Minibinder variants against a putative ATP:cob(I)alamin adenosyltransferase from Ilyobacter

The site on this putative Ilyobacter ATP:cob(I)alamin adenosyltransferase posed a mixed chemical problem. A short strand offered backbone groups for hydrogen bonding, while nonpolar and charged side chains lay close together around it. A binder had to fit this uneven surface and still hold its own fold.

Target sequence: MHCFPDICYKSKVCDLTDEIDILSSFAGQAFGQCEDKKIKEDLLKILNLTYKLMGNLRDNCDFLKEDKLILKEIKNRYDKKGEKIRKYIFILPQGDLLAGNLHICRSMSKKISRMFSKAKNEITFEAIEIEESINMLSDIFIIWFFV

Starting minibinder: SRKYRYTIIVNFGELDPSKPPGYKVEITVYAKSHKQLLDLLADFFENFEKTQDNLLQYLRDNGIEIERVTPLKQ

Predicted starting complex, target first:
Amino acid sequence: MHCFPDICYKSKVCDLTDEIDILSSFAGQAFGQCEDKKIKEDLLKILNLTYKLMGNLRDNCDFLKEDKLILKEIKNRYDKKGEKIRKYIFILPQGDLLAGNLHICRSMSKKISRMFSKAKNEITFEAIEIEESINMLSDIFIIWFFV
Amino acid sequence: SRKYRYTIIVNFGELDPSKPPGYKVEITVYAKSHKQLLDLLADFFENFEKTQDNLLQYLRDNGIEIERVTPLKQ
């Protein structure tokens, strides 16, 4: 089953779900390439949460405050050194393949945030936890690009 | 040990709009990882006077090979 009939009529939600699926694929590549045990564990948590996000955009409301807190804990676990120097420095997306995949994930997270904002009028439930979690993914991948 | 080529664009610029704009410099380096490079850059911008000469010397003193430095004038 590749496209649910109900989602096809909500084209912005369908596009958003497809984009989250692609993000999860690149995050899966990062997981396979990653040698840092803790980042690898946290990437697996993110993979599980992106699967849950895709389901909840279709069917409403199992994405909970607790799921958002998992992302917040991941974000808080890692040093934000890059944030302090970003006003002075831009680094081109170079390095090994893991760094490239993490940069892709960051860029896609930004796009997904914008797509969510545009799809909100197709979503009939209150989705504050989903919205905040999507925005947090970008922050996490920014941090990891610099680690 | 493997090193990767990084291109950094450094803004020695002033963010206060009442002051002259700063300078941008493209610096090409070889480092072992993003983490090595980021840690050195963060330490430099936290602890030292933010000039091109100081940055280049700091990077050299910490084992970063500098391939090229190109001013980027606006």
């Amino acid at each position: 089953m590749h496209c649910f009939p109900d989602i096809c009529y909500k084209s912005k939600v369908c596009d958003l779900t497809d984009e989250i699926d692609i993000l999860s694929s690149f995050a899966g590549q990062a997981f396979g390439q990653c040698e840092d045990k803790k980042i690898k564990e946290d990437l697996l948590k993110i993979l599980n949460l992106t699967y849950k996000l895709m389901g909840n955009l279709r069917d409403n409301c199992d994405f909970l405050k607790e799921d958002k807190l998992i992302l917040k804990e991941i974000k808080n676990r890692y040093d934000k050194k890059g944030e302090k120097i970003r006003k002075y420095i831009f680094i081109l997306p170079q390095g090994d393949l893991l760094a490239g995949n993490l940069h892709i994930c960051r860029s896609m997270s930004k796009k997904i945030s914008r797509m969510f904002s545009k799809a909100k009028n197709e979503i009939t439930f209150e989705a504050i936890e989903i919205e905040e979690s999507i925005n947090m993914l970008s922050d996490i991948f920014i941090i990891w690009f610099f680690v | 040990s493997r090193k990767y080529r990084y291109t950094i664009i450094v803004n020695f610029g002033e963010l206060d709009p009442s002051k002259p704009p700063g300078y941008k410099v493209e610096i090409t380096v070889y480092a072992k990882s993003h983490k090595q490079l980021l840690d050195l850059l963060a330490d430099f911008f936290e602890n030292f006077e933010k000039t091109q000469d100081n940055l280049l010397q700091y990077l050299r003193d910490n084992g970063i090979e500098i391939e090229r430095v190109t001013p980027l004038k606006q």

All structures were computed, and every verdict on binding came from a prediction of the interface rather than a measurement. The binder had 74 residues, so higher numbers always belong to the target, and lower ones to the binder unless marked otherwise. In the starting model, the binder's first strand paired with the target's strand, and its first helix reached from F145 across to K84 and Y88. This design was the first running best.

Trial 1 changed I to L at position 8, V to K at position 10 and F to Y at position 45. On the strand, I8 had rested against I91 and V10 had grazed Y88 and I89, which F45 contacted from the helix. The combination likely disfavored complex formation by a wide margin. No reliable bound arrangement emerged. A lysine charge near nonpolar I89 was a plausible cause, though its effect could not be separated from the other mutations.

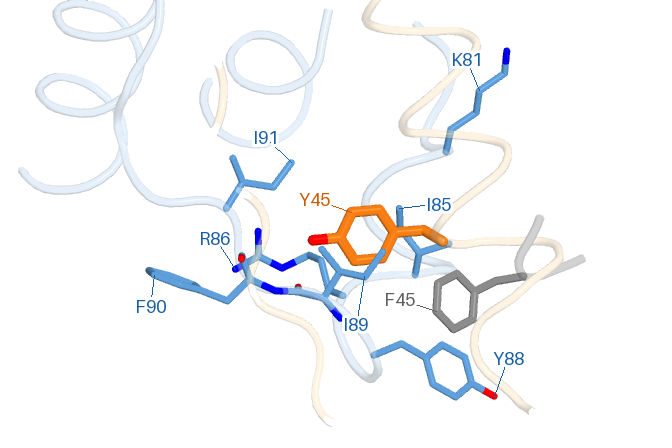
F to Y at position 45, overlaid on the earlier pose, with the old side chain gray, the new one orange and target residues, including I85, Y88 and I89, blue. Throughout, dashed lines are the polar contacts of just the one model drawn; the discussion ignores those that don't recur across predictions.

Trial 2 changed H to N at position 34, a helix residue that had leaned on F145. With asparagine there, the design was likely a far poorer binder than the running best. It could not be placed on the target with confidence. The small polar amide was presumably a poor substitute for a ring beside phenylalanine.

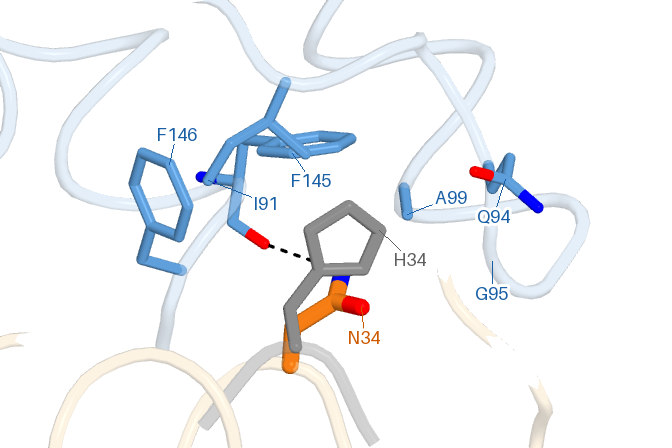
H to N at position 34, near target I91, A99, F145 and F146.

Trial 3 changed N to D at position 11, A to Y at position 42 and F to L at position 45. Strand residue N11 had touched Y88 and paired with its backbone. In the helix, A42 had scarcely reached K81 and I85, while F45 lay against Y88 and I89. In terms of predicted binding, this was a large improvement, and all three mutations were carried forward. D11 kept only the backbone bond, Y42 covered K81, K84 and I85, and L45 settled against K84, I85 and Y88. Elsewhere, Y6 gained a hydrogen bond to D96 and E14 met Y88. Tyrosine may have filled space that alanine left empty, with leucine fitting alongside, but no mutation was tested alone.

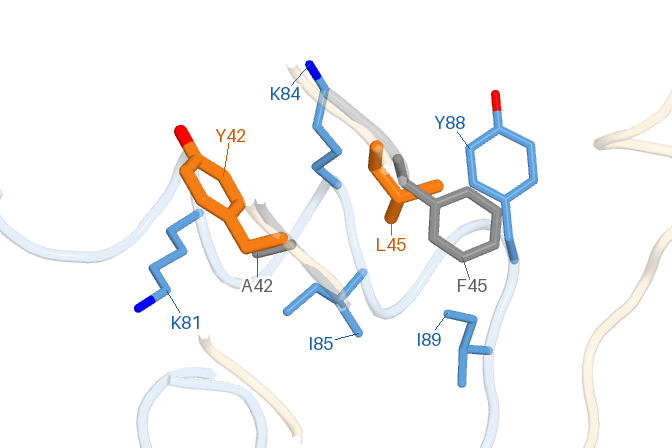
F to L at position 45 and A to Y at position 42, with the old binder overlaid on the new pose, near target K81, K84, I85 and Y88.

Trial 4 changed Y to L at position 6, L to V at position 15 and S to Y at position 33. Strand residue Y6 had lain over Q94 and G95 and bonded to D96. In the loops, L15 had touched Y88 and S33 had brushed D96. The variant's predicted target affinity was much lower than that of the running best. L6 reached only Q94, and neither V15 nor Y33 held a lasting contact. I8 also left I91, E14 left Y88, and H34 lost its backbone hydrogen bond to D96. Leucine probably covered the target loop less well than a flat ring, although the other mutations may have contributed.

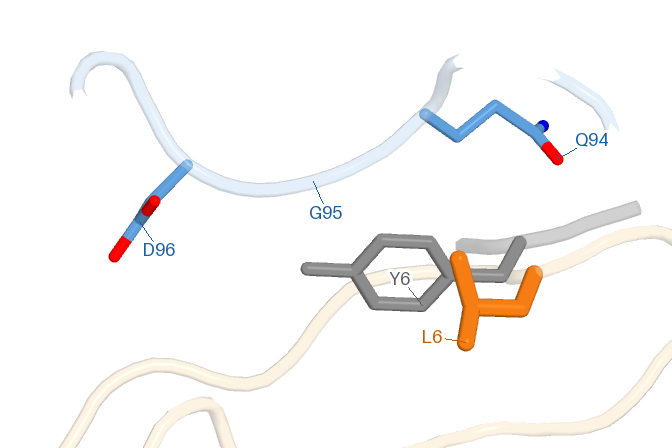
Y to L at position 6, near target Q94, G95 and D96.

Trial 5 changed L to M at position 15 and D to E at position 39. Loop residue L15 had contacted Y88, and helix residue D39 had formed a salt bridge with K81. The binder with these mutations was a comparable predicted hit to the running best, which stayed in place. M15 reached Y88 and I89, E39 lost the salt bridge, and K35 no longer sat near the like charge of K81. Small gains and losses may have cancelled, or these contacts may have mattered little.

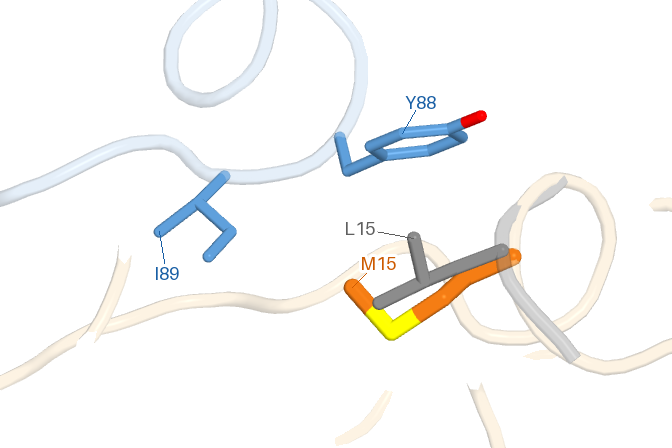
L to M at position 15, near target Y88 and I89.

Trial 6 changed V to M at position 10 and D to W at position 39. V10 had rested on I89 from the strand, and D39 had paired with K81. The pair likely disfavored complex formation heavily. M10 still touched I89, but W39 found no stable partner and Y6 lost its bond to D96. The salt bridge had also vanished in trial 5 without a net penalty, so the contacts did not readily explain so large a drop.

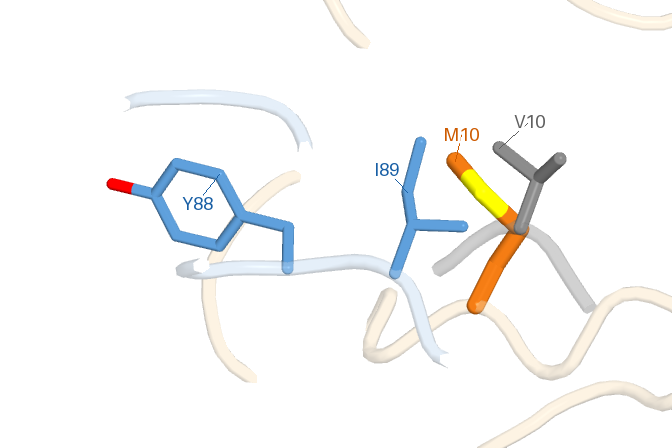
V to M at position 10, near target Y88 and I89.

Trial 7 changed Y to E at position 4, T to I at position 7 and I to E at position 8, all on the strand. Y4 had covered G95 and D96, T7 had paired with the L92 backbone and hydrogen bonded to Q94, and I8 had met I91. These mutations likely made a much poorer binder than the running best. The model gave no dependable pose. Plausible costs included an acid beside D96, the loss of the threonine hydroxyl and a charge pressed against I91.

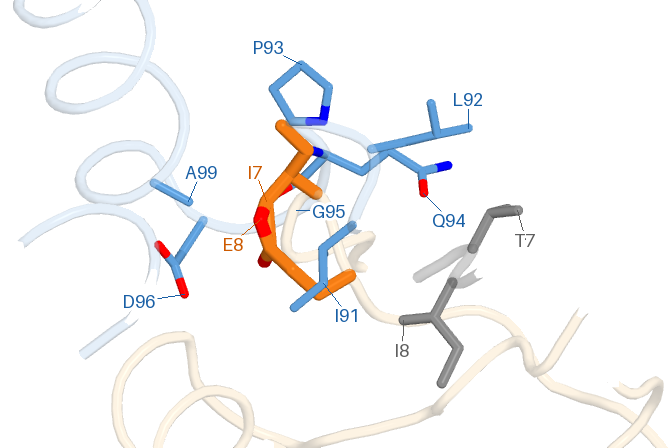
T to I at position 7 and I to E at position 8, overlaid on the earlier pose, near target I91, L92 and Q94.

Trial 8 changed Y to H at position 6 and I to L at position 8. Y6 had engaged Q94, G95 and D96, and I8 had sat against I91. In terms of predicted binding, this was a long step backward from the running best. The binder's placement became uncertain. Histidine has less reach than tyrosine, and leucine lacks the beta branching that suits a strand, so either seemingly mild change could have disturbed the pairing.

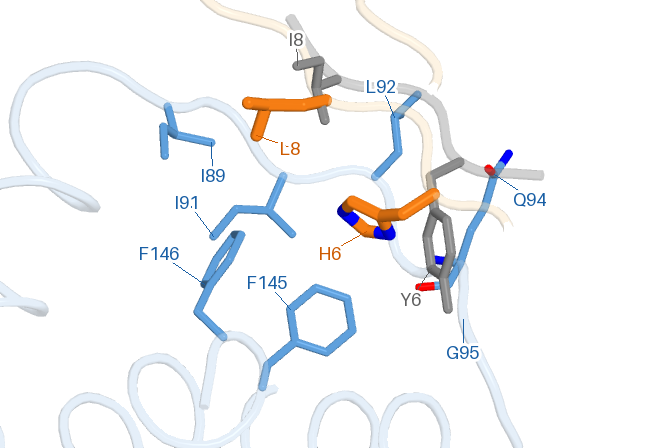
Y to H at position 6 and I to L at position 8, near target I89, I91, Q94 and G95.

Trial 9 changed R to T at position 5 and I to Y at position 8. On the strand, R5 had only skimmed Q94 and G95, whereas I8 had pressed on I91. The variant's computed target affinity was lower than that of the running best. T5 grazed Q94 and Y8 touched both I89 and I91, but Y6 and H34 lost their hydrogen bonds to D96. The larger ring may have gained local contact while shifting the neighboring interface.

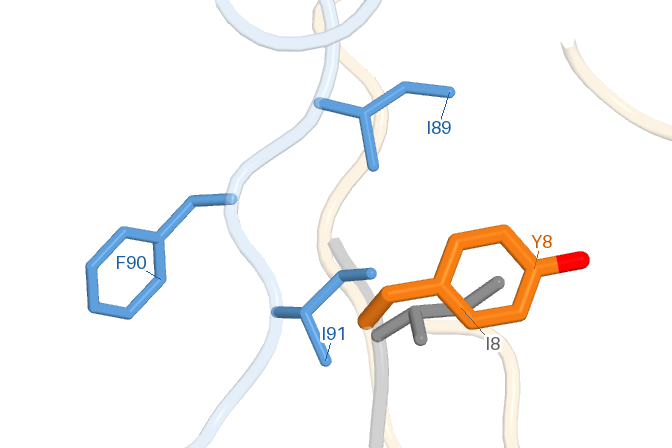
I to Y at position 8, near target I89, F90 and I91.

Trial 10 changed E to F at position 14, Y to D at position 42 and L to E at position 45. Loop residue E14 had touched Y88, while Y42 and L45 together covered K81, K84, I85 and Y88. This binder was predicted to be a far weaker hit than the running best. F14 stayed on Y88, D42 traded its packing for a salt bridge with R86, and E45 retained K84 and I85. Packing of I8 on I91, L38 on I85 and E46 on K84 disappeared. Despite its lysines, this patch seemed to prefer nonpolar cover to added acids.

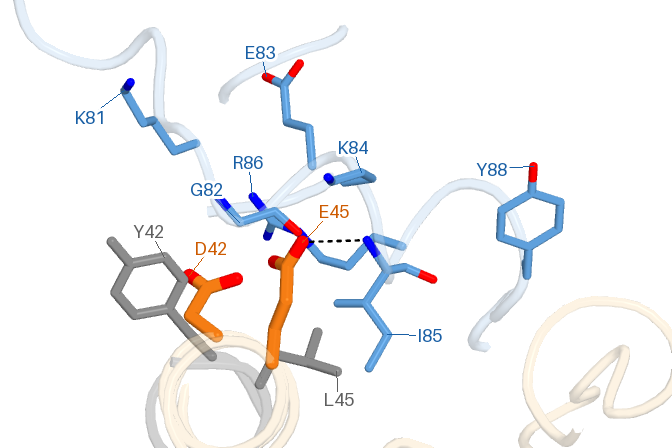
L to E at position 45 and Y to D at position 42, near target K81, K84, I85, R86 and Y88.

Trial 11 changed D to F at position 11 and L to D at position 45. D11 had paired with the Y88 backbone, and L45 had nestled among K84, I85 and Y88. These mutations likely disfavored complex formation strongly. F11 kept the backbone bond and added packing on Y88, but D45 and E14 both lost that residue, and the T7 side chain lost its bond to Q94. Stripping water from a carboxylate beside I85 was a probable cost.

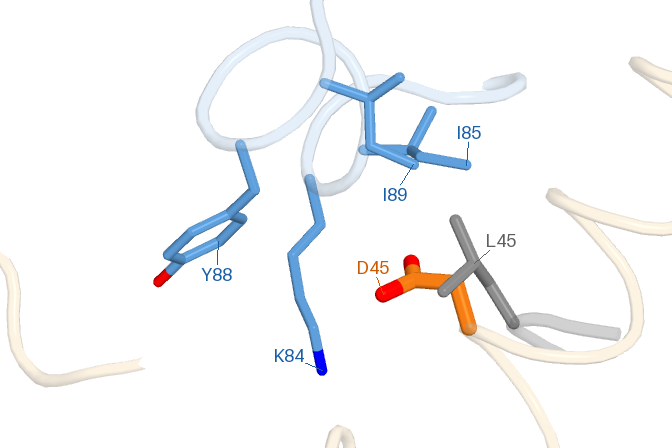
L to D at position 45, near target K84, I85, Y88 and I89.

Trial 12 changed L to A at position 38, where the helix had contacted I85, I91, F146 and V147. With alanine there, the design was likely a better binder than the running best, and it took over that role. A38 touched only F146, K35 gained V147, and the bonds from Y6 and H34 to D96 were lost. The contacts alone did not explain the gain. Leucine may have crowded this spot, with alanine letting the helix sit more comfortably.

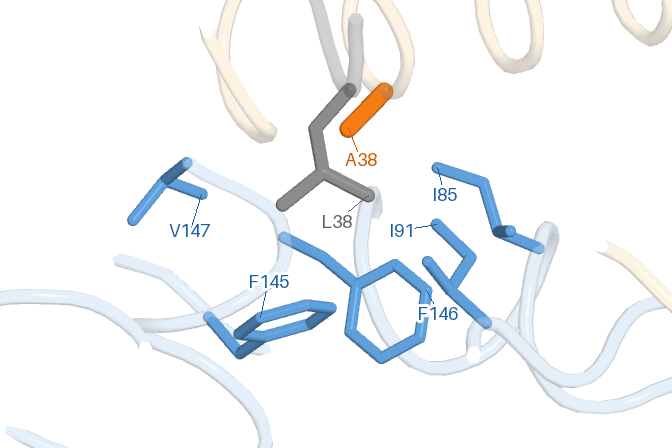
L to A at position 38, near target I85, I91, F146 and V147.

Trial 13 changed Y to N at position 4, K to W at position 35 and L to E at position 45. Y4 had lain on G95 and D96, helix residue K35 on V147, and L45 on K84, I85 and Y88. The variant's expected target affinity fell far below that of the running best. N4 kept only G95. W35 reached the target's C34, I39, L98 and L102 and bonded to the W144 backbone. E45 bonded to the I85 backbone but left Y88, and I8 lost I89 and I91. The tryptophan's new contacts apparently could not offset a loosened strand and an acid at position 45.

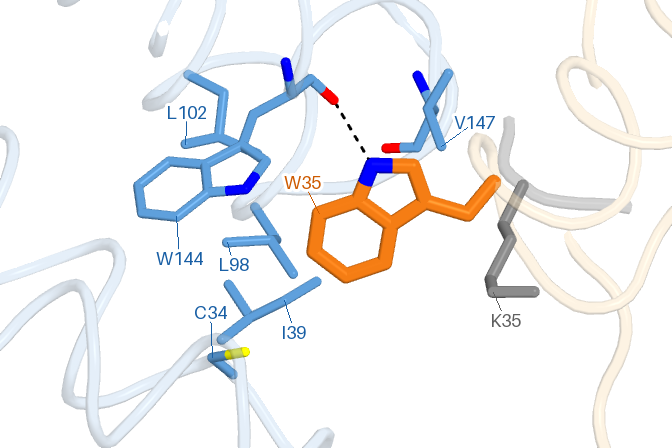
K to W at position 35, near the target's C34, I39, L98, L102, W144 and V147.

Trial 14 changed Y to T at position 6 and D to L at position 11. Y6 had covered Q94 and G95, and D11 had held the Y88 backbone. The binder with these mutations was a much weaker predicted hit than the running best. No trustworthy complex was obtained. Loss of the ring was the likelier cause, since the backbone bond at position 11 had formed with N, D and F alike.

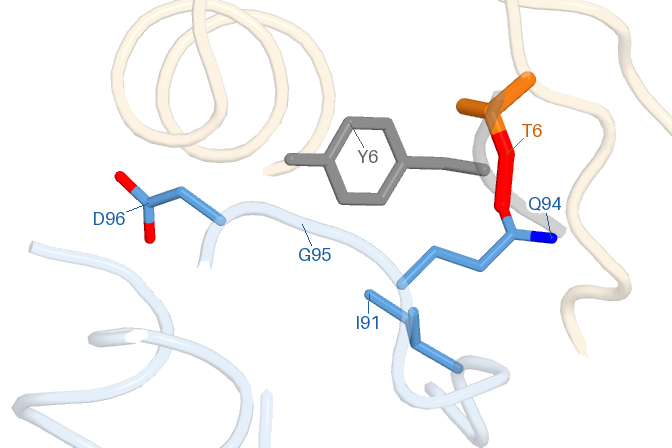
Y to T at position 6, near target Q94, G95 and D96.

Trial 15 changed L to I at position 45, the helix residue lying against K84, I85 and Y88. The isoleucine binder was modelled as a weaker hit than the running best. I45 retained only Y88. H34 and L41 gained I91, but K35 lost V147, A38 lost F146 and I8 lost I89. Because the two side chains are equal in size, shape probably mattered: branching next to the backbone may have reseated the helix.

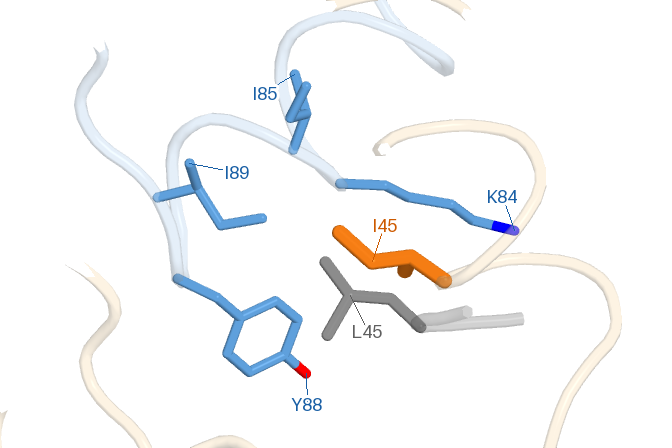
L to I at position 45, near target K84, I85, Y88 and I89.

Trial 16 changed E to K at position 14 and H to V at position 34. E14 had touched Y88, while H34 had contacted A99 and F145 and bonded to the F145 backbone. The pair likely favored complex formation, and both mutations entered the running best. K14 stayed on Y88, V34 kept A99 and F145 without the hydrogen bond, I9 gained L92 and L41 gained I91. A compact nonpolar residue plausibly suited the surface around F145, though the charge reversal at position 14 could also have helped.

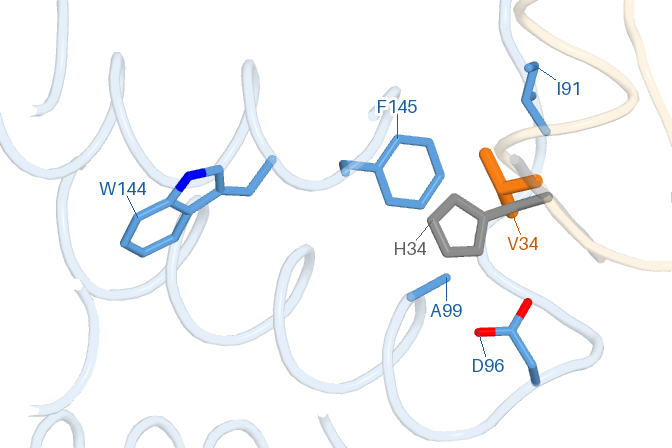
H to V at position 34, near target I91, A99 and F145.

Trial 17 changed R to T at position 5, Y to L at position 6 and I to L at position 9. Along the strand, R5 had made a backbone hydrogen bond with Q94, Y6 had covered Q94 and G95, and I9 had paired with F90 and touched L92. The result was likely a far poorer binder than the running best. Its position on the target could not be resolved. Losing the ring at position 6, together with a beta-branched residue at position 9, may have undermined the strand pairing.

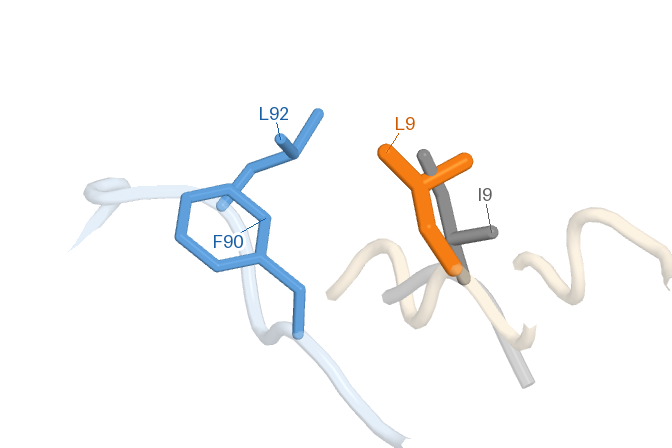
I to L at position 9, near target F90 and L92.

Trial 18 changed A to V at position 38, L to V at position 41 and L to W at position 45, all in the helix. A38 had touched F146, L41 had met I85, I89 and I91, and L45 had contacted K84, I85 and Y88. In terms of predicted binding, this was a major step backward from the running best. V38 added K81, G82 and I85, but V41 lost I91 and W45 kept only Y88. I9 also slipped off L92. Valine is less suited to helices than alanine or leucine, and tryptophan may have been too bulky for the space beside K84 and I85.

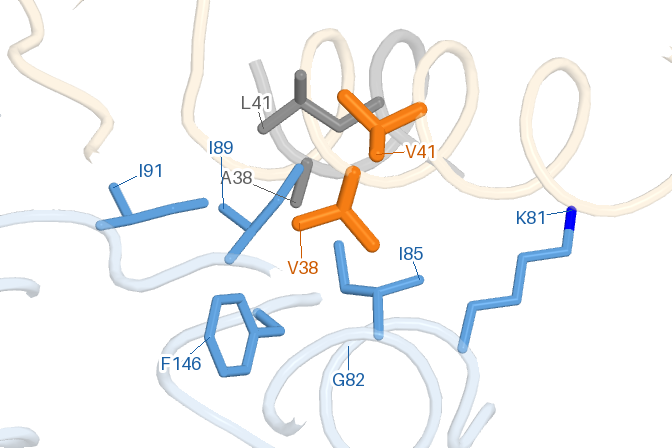
A to V at position 38 and L to V at position 41, near target K81, I85, I89, I91 and F146.

Trial 19 changed V to W at position 34, where valine had rested on A99 and F145. The variant's predicted target affinity was lower than that of the running best. W34 lay on I91 instead, K35 lost V147, A38 lost F146, and I9 shifted its packing from L92 to F90. The large indole probably pushed this end of the helix away from the target's C-terminal residues.

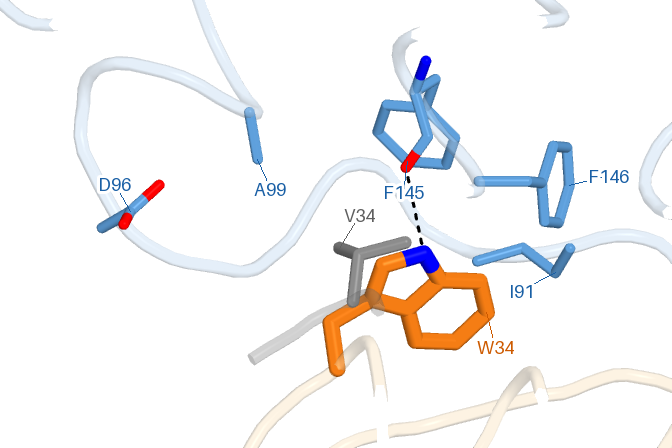
V to W at position 34, near target I91, A99, F145 and F146.

The best design overall was that of trial 16, which was predicted to bind far better than the start and had a confidently modelled interface. It carried D11, Y42 and L45 from trial 3, A38 from trial 12, and K14 and V34 from trial 16.

Final sequence: SRKYRYTIIVDFGKLDPSKPPGYKVEITVYAKSVKQLADLLYDFLENFEKTQDNLLQYLRDNGIEIERVTPLKQ

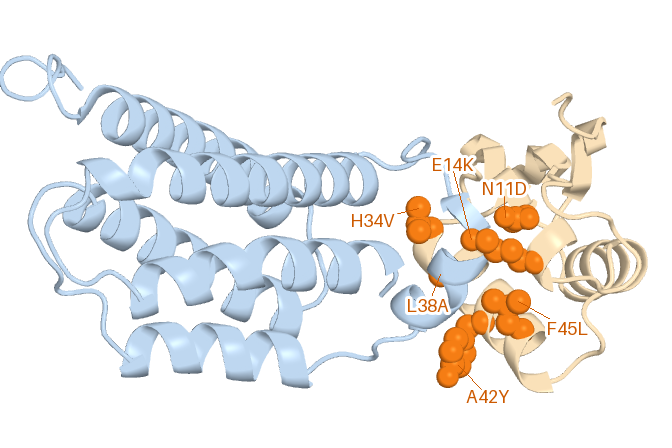
The whole final complex, with the target pale blue, the binder pale orange and the side chains that differ from the start as orange spheres.

The predictions favored a binder strand, spanning positions 4 to 11, that paired with the target backbone at Y88, F90 and L92. Its preferred side chains were tyrosines at positions 4 and 6 over the Q94 to D96 loop, threonine at position 7 for bonding to Q94, and beta-branched nonpolar residues at positions 8 to 10 against I89, I91 and L92. Every variant that replaced Y6 or I8 fared worse, though always alongside other mutations.

On the helix, the predictions favored nonpolar side chains of well-matched size: valine at position 34 against A99 and F145, alanine at 38 against F146, leucine at 41 among the target's isoleucines, and tyrosine at 42 with leucine at 45 across K81, K84, I85 and Y88. D39 and E46 paired with the target's lysines at the margin, while loop positions 14 and 15 appeared to accept some variety. The models argued against acids at positions 8, 42 and 45, asparagine or tryptophan at 34, extra bulk at 38, and beta branching or a large ring at 45. Added contacts at one residue were a poor guide when they came at the expense of the strand pairing or the seating of the helix.